Researcher: The target is a DUF4158 domain-containing protein from Nostocales, possibly just one domain of it: MFTRTELELLTLAQLKILCNRYGLRSTGRSAYKDNYITTLMAFPLLAIQQMENNKGLRIPSFANYENLSATLDEMNEPTTEQIALIRISMEGRRMQIPQRYQQEKLLHRYHAKNHLEQVITLLGMQ
The starting binder is a 65-residue minibinder: MNERKKIREEIFERLFEAIRELDIAIALMENGEESSDYDSDDESDVKSMHSLLSLVKAILFEESQ

The predicted pose of the binder on its target:
Amino acid sequence: MFTRTELELLTLAQLKILCNRYGLRSTGRSAYKDNYITTLMAFPLLAIQQMENNKGLRIPSFANYENLSATLDEMNEPTTEQIALIRISMEGRRMQIPQRYQQEKLLHRYHAKNHLEQVITLLGMQ
Amino acid sequence: MNERKKIREEIFERLFEAIRELDIAIALMENGEESSDYDSDDESDVKSMHSLLSLVKAILFEESQ
């Protein structure tokens, strides 16, 4: 955080350049140094207060975990046939049908789902 | 103390492994764009995989705080 003592040593032109460097605008009249000094001293705390008040970038909520859980439920469970194809894929074998990218897409989705299910379980153990 | 640390390390490992799997799946789909069998359903699948990847990355960032 900038101190008042440091900022009072700067000229108005230097304070304007400093605010512009950080994309900050002065509060109040642009001809007064004190408005730039106040802005430069306050912006760190104001940024955090804005986040806590749901302005701009904010503290994440539990929504990410609920969205993950809902997404995993929507992905559902593999069918018997899908499990068979997954096992063949894990053996490094390919079928004539389906195409490679479809077979490998199923495998990687299965692995991703399993890892994320483990994350949900581990979070509940905390 | 060691148990809590092991659980947190496992959570990070699983999140990174999920990201790796999704990255591979997306890369395979994007390489398959040249296939004559690639269609609008495949494009929708790629978008869905990117959305899930973004969600997992957001959770990883949250857990690293």
What does the site look like, and how do the two meet?

Modeller: The structures and the verdicts on binding here are all computer predictions; nothing is measured in a lab. In the model, binder helix 1 lies along a target helix. Its I7, I11, L15, A18 and L22 meet a greasy strip made by the target's A112, L116, V119, L122, L123 and M125. Beside that strip are polar groups: binder R14 hydrogen-bonds to the target's H115, and binder E21 to the target's H108. Binder helix 2 places L55 and I59 against the target's N64 and L68, among others. Acidic residues in and after the binder's loop face the target's K105 and R109.

Researcher: The first candidate has four changes on helix 1: R14M, E21D, L22V and L28F. In the parent, R14 holds H115 and also touches Q118, E21 holds H108, L22 sits on A112 and L28 rests on E104. What happens?

Modeller: It is predicted to bind much more weakly, so the parent stays. The model finds no placement it trusts, so no new contacts can be read. Methionine cannot make the charged arginine's hydrogen bond to H115, which may contribute, but four changes arrive together and none can be singled out.

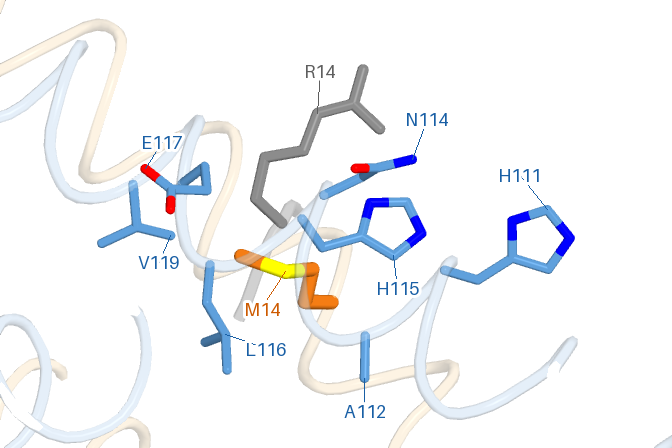
R14M on the binder, laid onto the earlier pose, with the target's H111, A112, H115, L116 and V119 among the residues drawn; the old side chain is gray, the new one orange and the target's residues blue. Here and below, any dashes link polar atoms that lie close in one sampled model; the description keeps to bonds found in a majority of the models.

Researcher: Next is R14H alone. The arginine hydrogen-bonds to the target's H115 and lies against H115 and Q118. Does histidine do the same job?

Modeller: The change is favored by the calculation, and R14H becomes part of the new parent. H14 keeps the hydrogen bond to H115 and the contacts with H115 and Q118, while binder I7 loses its touch on M125. My inference is that a smaller, aromatic, still polar side chain suits a neighbor that is itself a histidine.

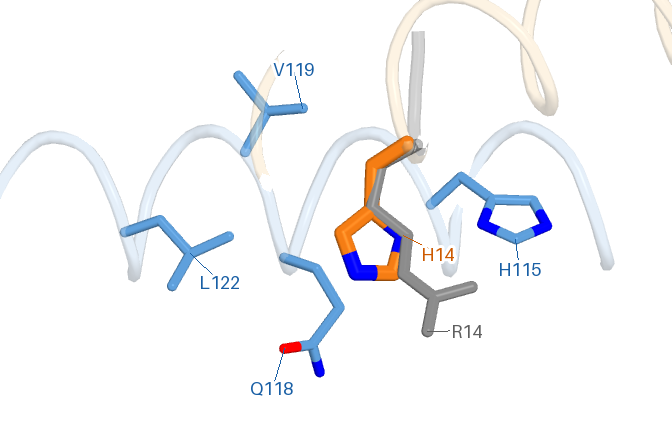
R14H on the binder, with the target's H115, Q118, V119 and L122.

Researcher: Now E21D by itself. E21 hydrogen-bonds to the target's H108 and touches H111 and A112. Is one carbon less a problem?

Modeller: On this parent, it is: the candidate is predicted to bind more weakly and is set aside. Yet D21 keeps the bond to H108 and the contacts with H111 and A112. The differences lie elsewhere: binder S35 loses a hydrogen bond to Q99, D45 loses its salt bridge with R109, and L55 leaves N64, while L52 gains M75. Those losses may explain the result better than anything at position 21 itself.

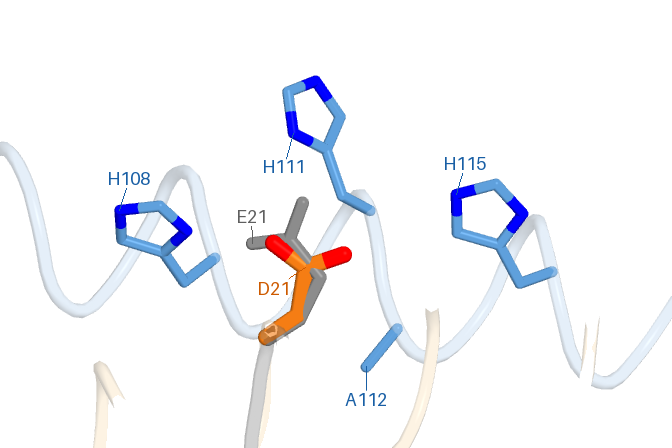
E21D on the binder, old and new overlaid, with the target's H108, H111, A112 and H115.

Researcher: What about N31R, near the end of helix 1?

Modeller: N31 has no steady contact with the target. The change is predicted to be harmless, neither helping nor hurting, and the parent is kept. R31 finds no steady partner either, which fits the flat result.

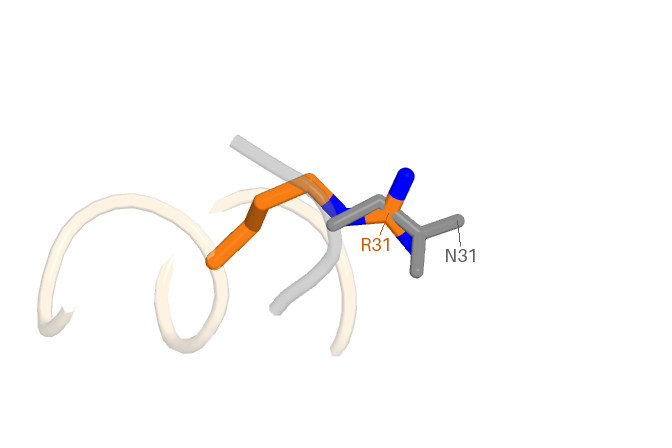
N31R on the binder, with no target residue close enough to be drawn.

Researcher: Another group: R8L, E21D, L28K and L55Q. R8 only grazes the target's Q126, E21 holds H108, L28 rests on E104, and L55 sits against N64, N67 and L68. How does it fare?

Modeller: It is far less likely to bind, by the model, and the parent stands. Again there is no reliable placement, so there are no new contacts to discuss. L55Q puts a polar group where a greasy one met L68, a plausible cost, but the group doesn't show which change matters most.

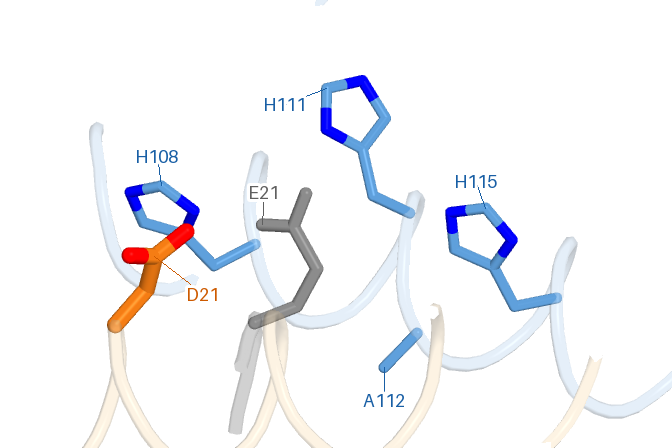
E21D on the binder, laid onto the earlier pose, with the target's H108, H111, A112 and H115.

Researcher: Then D37M, in the loop. D37 hydrogen-bonds to the target's Q99. Does losing that acid matter?

Modeller: Not noticeably. The candidate is predicted to bind about as well as the parent, which remains in place. M37 gives up Q99 and lies on the target's Y101 instead. S35 also loses its bond to Q99, while I7 regains M125 and E62 picks up a hydrogen bond to N64. Gains and losses seem to offset each other.

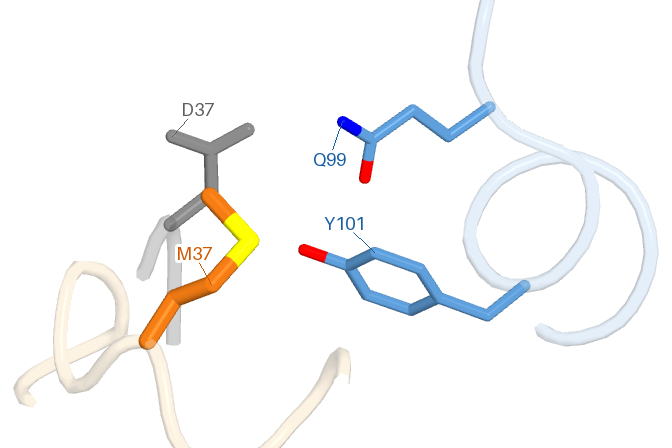
D37M on the binder, with the target's Q99 and Y101.

Researcher: And D37T at the same position, with the same Q99 bond at stake?

Modeller: This too is predicted to be harmless, with no real gain, so the parent doesn't change. T37 makes no steady contact at all; elsewhere, L52 gains M75. Taken with D37M, this suggests that the bond from D37 to Q99 contributes little.

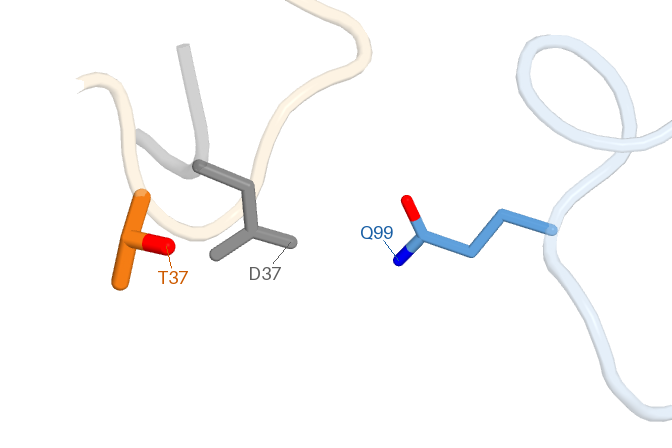
D37T on the binder, with the target's Q99.

Researcher: L15T goes into the middle of helix 1, where L15 sits on the target's V119. What is the verdict?

Modeller: The change is predicted to be severely harmful, and the parent is retained. The model no longer gives a dependable placement. Threonine is smaller and more polar than leucine, so it likely fills the greasy patch around V119 poorly. Here the change stands alone, so the loss does belong to it.

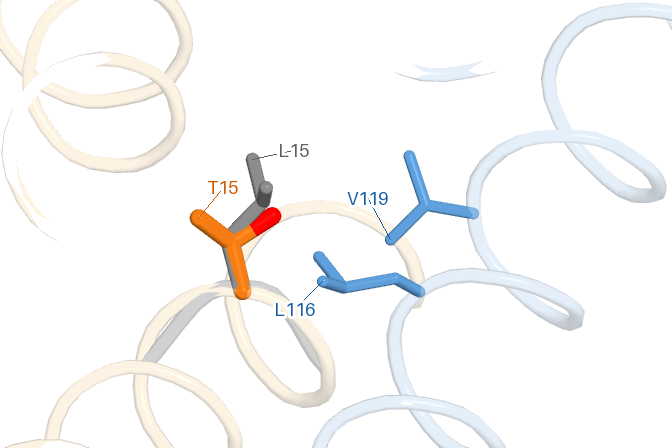
L15T on the binder, laid onto the earlier pose, with the target's L116 and V119.

Researcher: L28P is next. L28 is in helix 1 and rests on the target's E104. Can proline stand in?

Modeller: It is strongly disfavored by the calculation, and the parent holds. P28 has no steady contact, S35 and D37 both lose Q99, and L55 loses N64. Proline lacks the backbone hydrogen that a helix normally uses, so a disturbed helix is a reasonable inference.

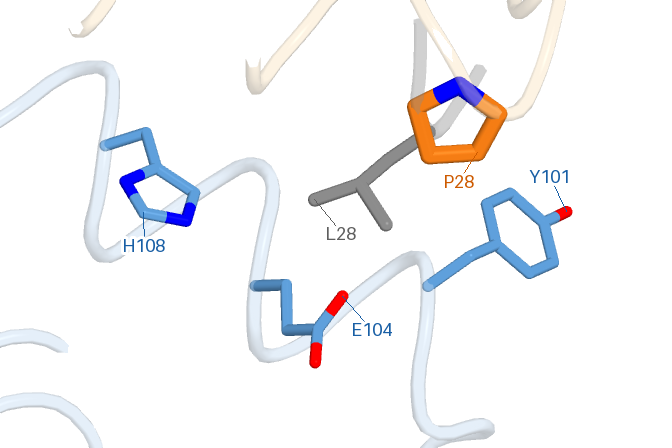
L28P on the binder, with the target's Y101, E104 and H108.

Researcher: Position 21 comes up again, now as E21Y. The glutamate there still bonds to H108 and touches H111 and A112. Could an aromatic ring do well among those histidines?

Modeller: By the model, the candidate is much less likely to bind, so it goes no further. Y21 does touch H108, H111 and H115, but the hydrogen bond to H108 is gone. I7 gains M125 and L52 gains M75, while I59 loses N64. The likely lesson is that more surface contact doesn't make up for a lost acid beside H108.

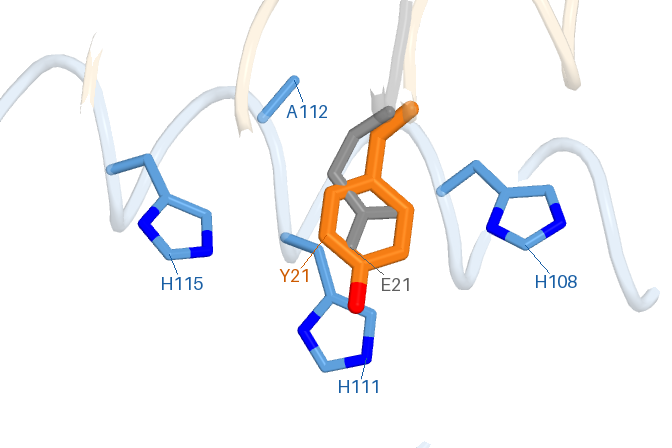
E21Y on the binder, with the target's H108, H111, A112 and H115.

Researcher: What does A25T do, where the alanine only brushes the target's H108?

Modeller: It leaves predicted binding essentially unchanged, and the parent carries on. T25 lightly brushes K105, H108 and R109, and L28 gains K105. Against that, S35 and D37 lose Q99, and D45 loses its salt bridge with K105. The net effect looks like a trade.

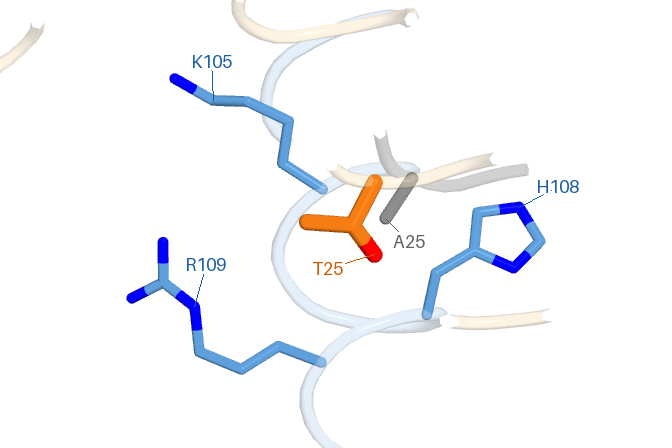
A25T on the binder, with the target's K105, H108 and R109.

Researcher: Now a group of four: E17N, E21D, D37M and D45R. E17 touches the target's H115, E21 holds H108, D37 holds Q99, and D45 forms salt bridges with K105 and R109. Isn't reversing the charge at 45 a risk?

Modeller: The group is predicted to bind more tightly, and all four changes enter the new parent. The binder shifts on the target. The side chain of R45 now hydrogen-bonds to the backbone of the target's E52 and lies against N54 and I59, well away from the lysine and arginine that D45 held. N17 keeps H115, D21 keeps H108, and M37 has no steady contact. M29 moves from K105 to I59, L28 gains K105 and I7 gains M125, while E10 loses L122 and S35 loses Q99. On the earlier parent, E21D alone hurts and D37M alone is neutral, so the gain probably comes from E17N, D45R or the combination. The data can't separate these.

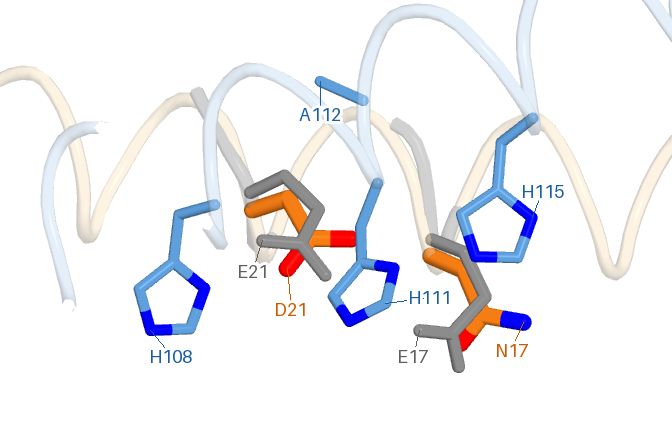
E21D and E17N on the binder, old and new overlaid, with the target's H108, H111, A112 and H115.

Researcher: E13K follows, on helix 1. Does E13 touch anything?

Modeller: It has no steady contact with the target. Even so, the candidate is predicted to be helpful, and E13K joins the parent. K13 makes no steady contact either, so the contacts don't explain the gain.

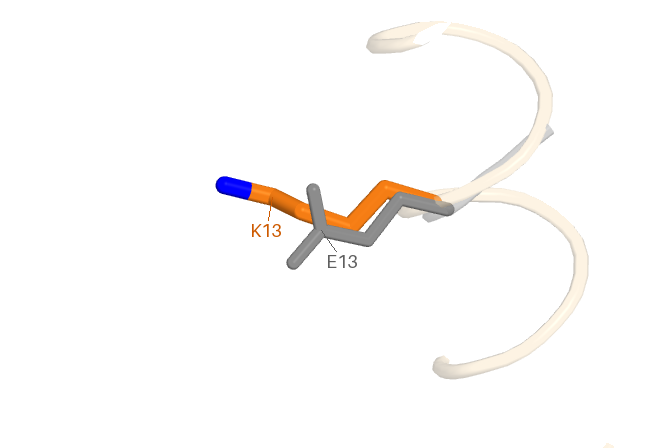
E13K on the binder, with no target residue close enough to be drawn.

Researcher: Next, L15V, M29K, G32S and S40F together. L15 sits on the target's V119, M29 on I59, G32 just reaches Y101, and S40 makes several hydrogen bonds with E52. What does the model say?

Modeller: This candidate is predicted to be very harmful, so the parent is unchanged. V15 still meets V119, but K29 only grazes Y101, and S32 and F40 have no steady contact. The pose shifts, and D41 loses its salt bridge with K105. Phenylalanine's side chain can't hydrogen-bond as serine's can, which fits the loss of E52, though the other changes may share the blame.

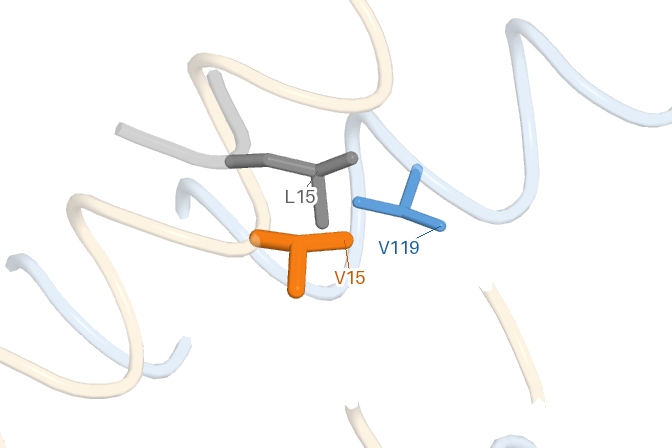
L15V on the binder, with the target's V119.

Researcher: Another four: D21E, L28V, R45F and I59F. D21 holds the target's H108, L28 lies on Y101, E104 and K105, R45 bonds to the backbone of E52, and I59 sits on L68. Do the larger rings help?

Modeller: No, the set is heavily disfavored by the calculation, and the parent survives. E21 still bonds to H108, V28 keeps only Y101, and F59 has no steady contact. F45 finds I59, P60 and T71, but its side chain can't make the hydrogen bond that R45 makes to E52. The pose shifts here too, and D41 loses K105. Losing the polar link at 45 is a plausible part of the problem, not a proven one.

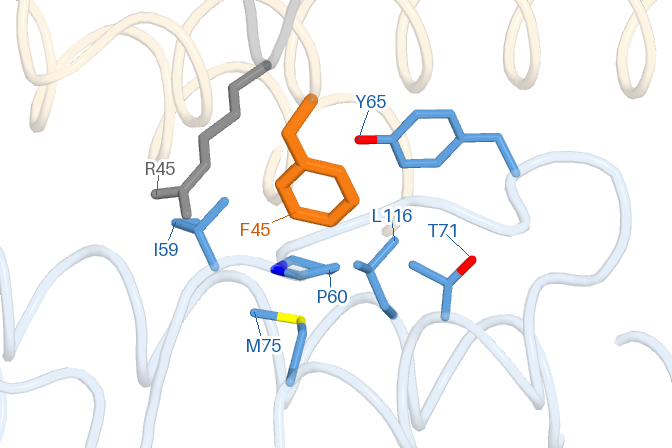
R45F on the binder, old and new overlaid, with the target's I59, P60, Y65, T71, M75 and L116.

Researcher: L55K is a single change on helix 2. L55 lies on the target's Y65 and L68. Could a lysine find a charged partner there?

Modeller: It does find one, a salt bridge with the target's E74, yet the candidate is predicted to bind far more weakly and is dropped. The pose shifts, R45 loses the backbone of E52, and D41 loses K105. A charged group is a poor match for L68, and the new salt bridge apparently doesn't repay the greasy contact.

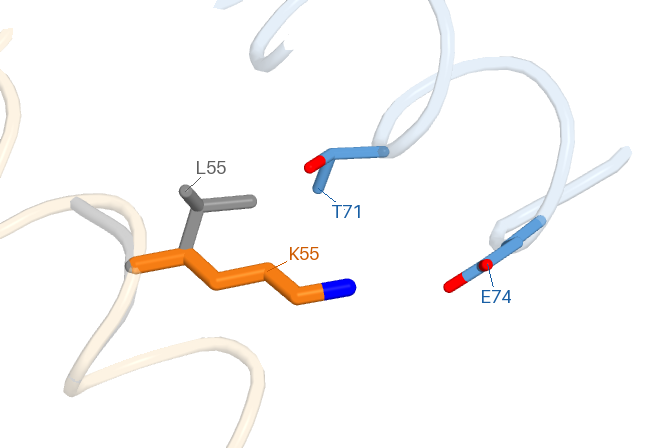
L55K on the binder, old and new overlaid, with the target's T71 and E74.

Researcher: N31R returns on the current parent. N31 still touches nothing steadily. Is the answer the same as before?

Modeller: No. This time it is predicted to bind more weakly, and the parent keeps N31. R31 still has no steady contact. The one recorded loss is the hydrogen bond from the S48 side chain to the backbone of the target's P60, and why a change at 31 would cause that isn't clear from the contacts.

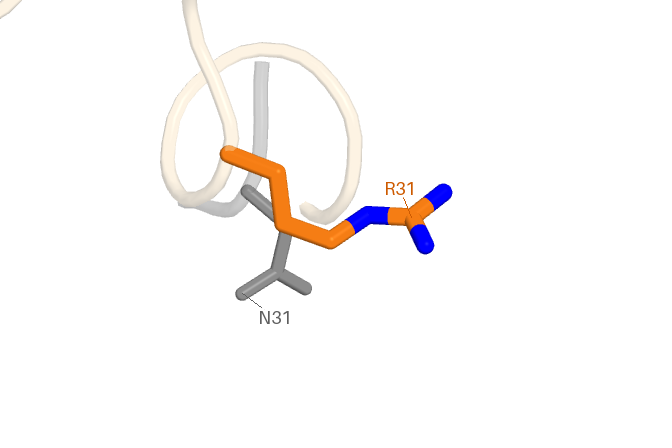
N31R on the binder, with no target residue close enough to be drawn.

Researcher: And L22Y, E33R, S36K and V56L? L22 sits on the target's A112, E33 on Y101 and V56 on L116, while S36 barely reaches Y101.

Modeller: The combination is much less likely to bind, by the model, so the parent remains. There is no trustworthy placement to read. Tyrosine is much bulkier than leucine and may crowd the spot at A112, but nothing here isolates it from the other three.

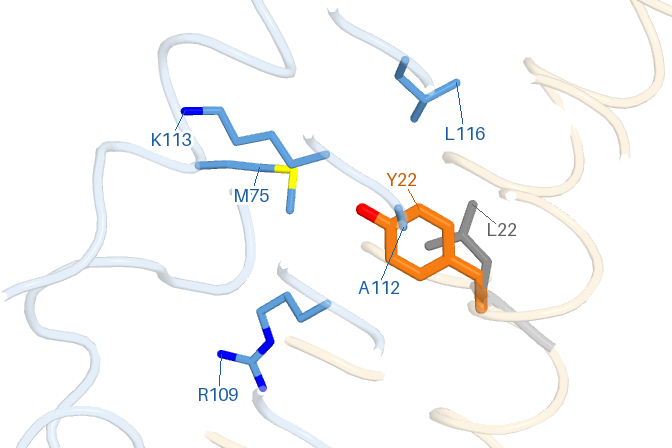
L22Y on the binder, laid onto the earlier pose, with the target's M75, R109, A112, K113 and L116.

Researcher: No candidates remain. Which design comes out on top?

Modeller: It is the parent that took in E13K, on top of R14H, E17N, E21D, D37M and D45R. It is predicted to bind much more tightly than the starting design, with a confidently modelled interface.
The final binder is: MNERKKIREEIFKHLFNAIRDLDIAIALMENGEESSMYDSDDESRVKSMHSLLSLVKAILFEESQ

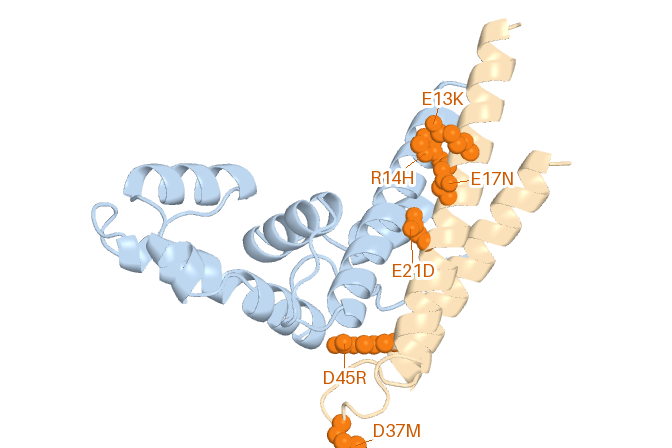
The whole final complex, with the target in pale blue, the binder in pale orange, and the side chains that differ from the start as orange spheres.

Researcher: So what does this target want from a binder?

Modeller: The predictions favor a greasy face on helix 1. Binder I7, I11, L15, A18 and L22 cover the target's A112, L116, V119, L122, L123 and M125, and L15T shows how costly a polar swap there can be. Position 14 favors histidine beside H115. Position 21 favors an acid that can bond to H108: tyrosine fares badly, while the choice between aspartate and glutamate seems to depend on the rest of the design. Position 28 favors leucine, and proline is best avoided.

Around the loop, D39 and D41 pair with the target's K105, though they also sit near the like-charged E52, and S40 hydrogen-bonds to E52. Arginine at 45 reaches the backbone of E52. These roles are read from the final model and from grouped changes, so they are less certain. On helix 2, L55 should stay greasy against Y65 and L68, since lysine there is costly even with a new salt bridge. V56 and I59 also look best left alone, on weaker evidence.

Away from the contacts, position 37 tolerates change, K13 is favored for reasons the contacts don't show, and N31 is better kept in the final design. The broad advice is to match greasy with greasy, keep the polar links to H108 and H115, and not count a new contact as a gain until its cost elsewhere is known.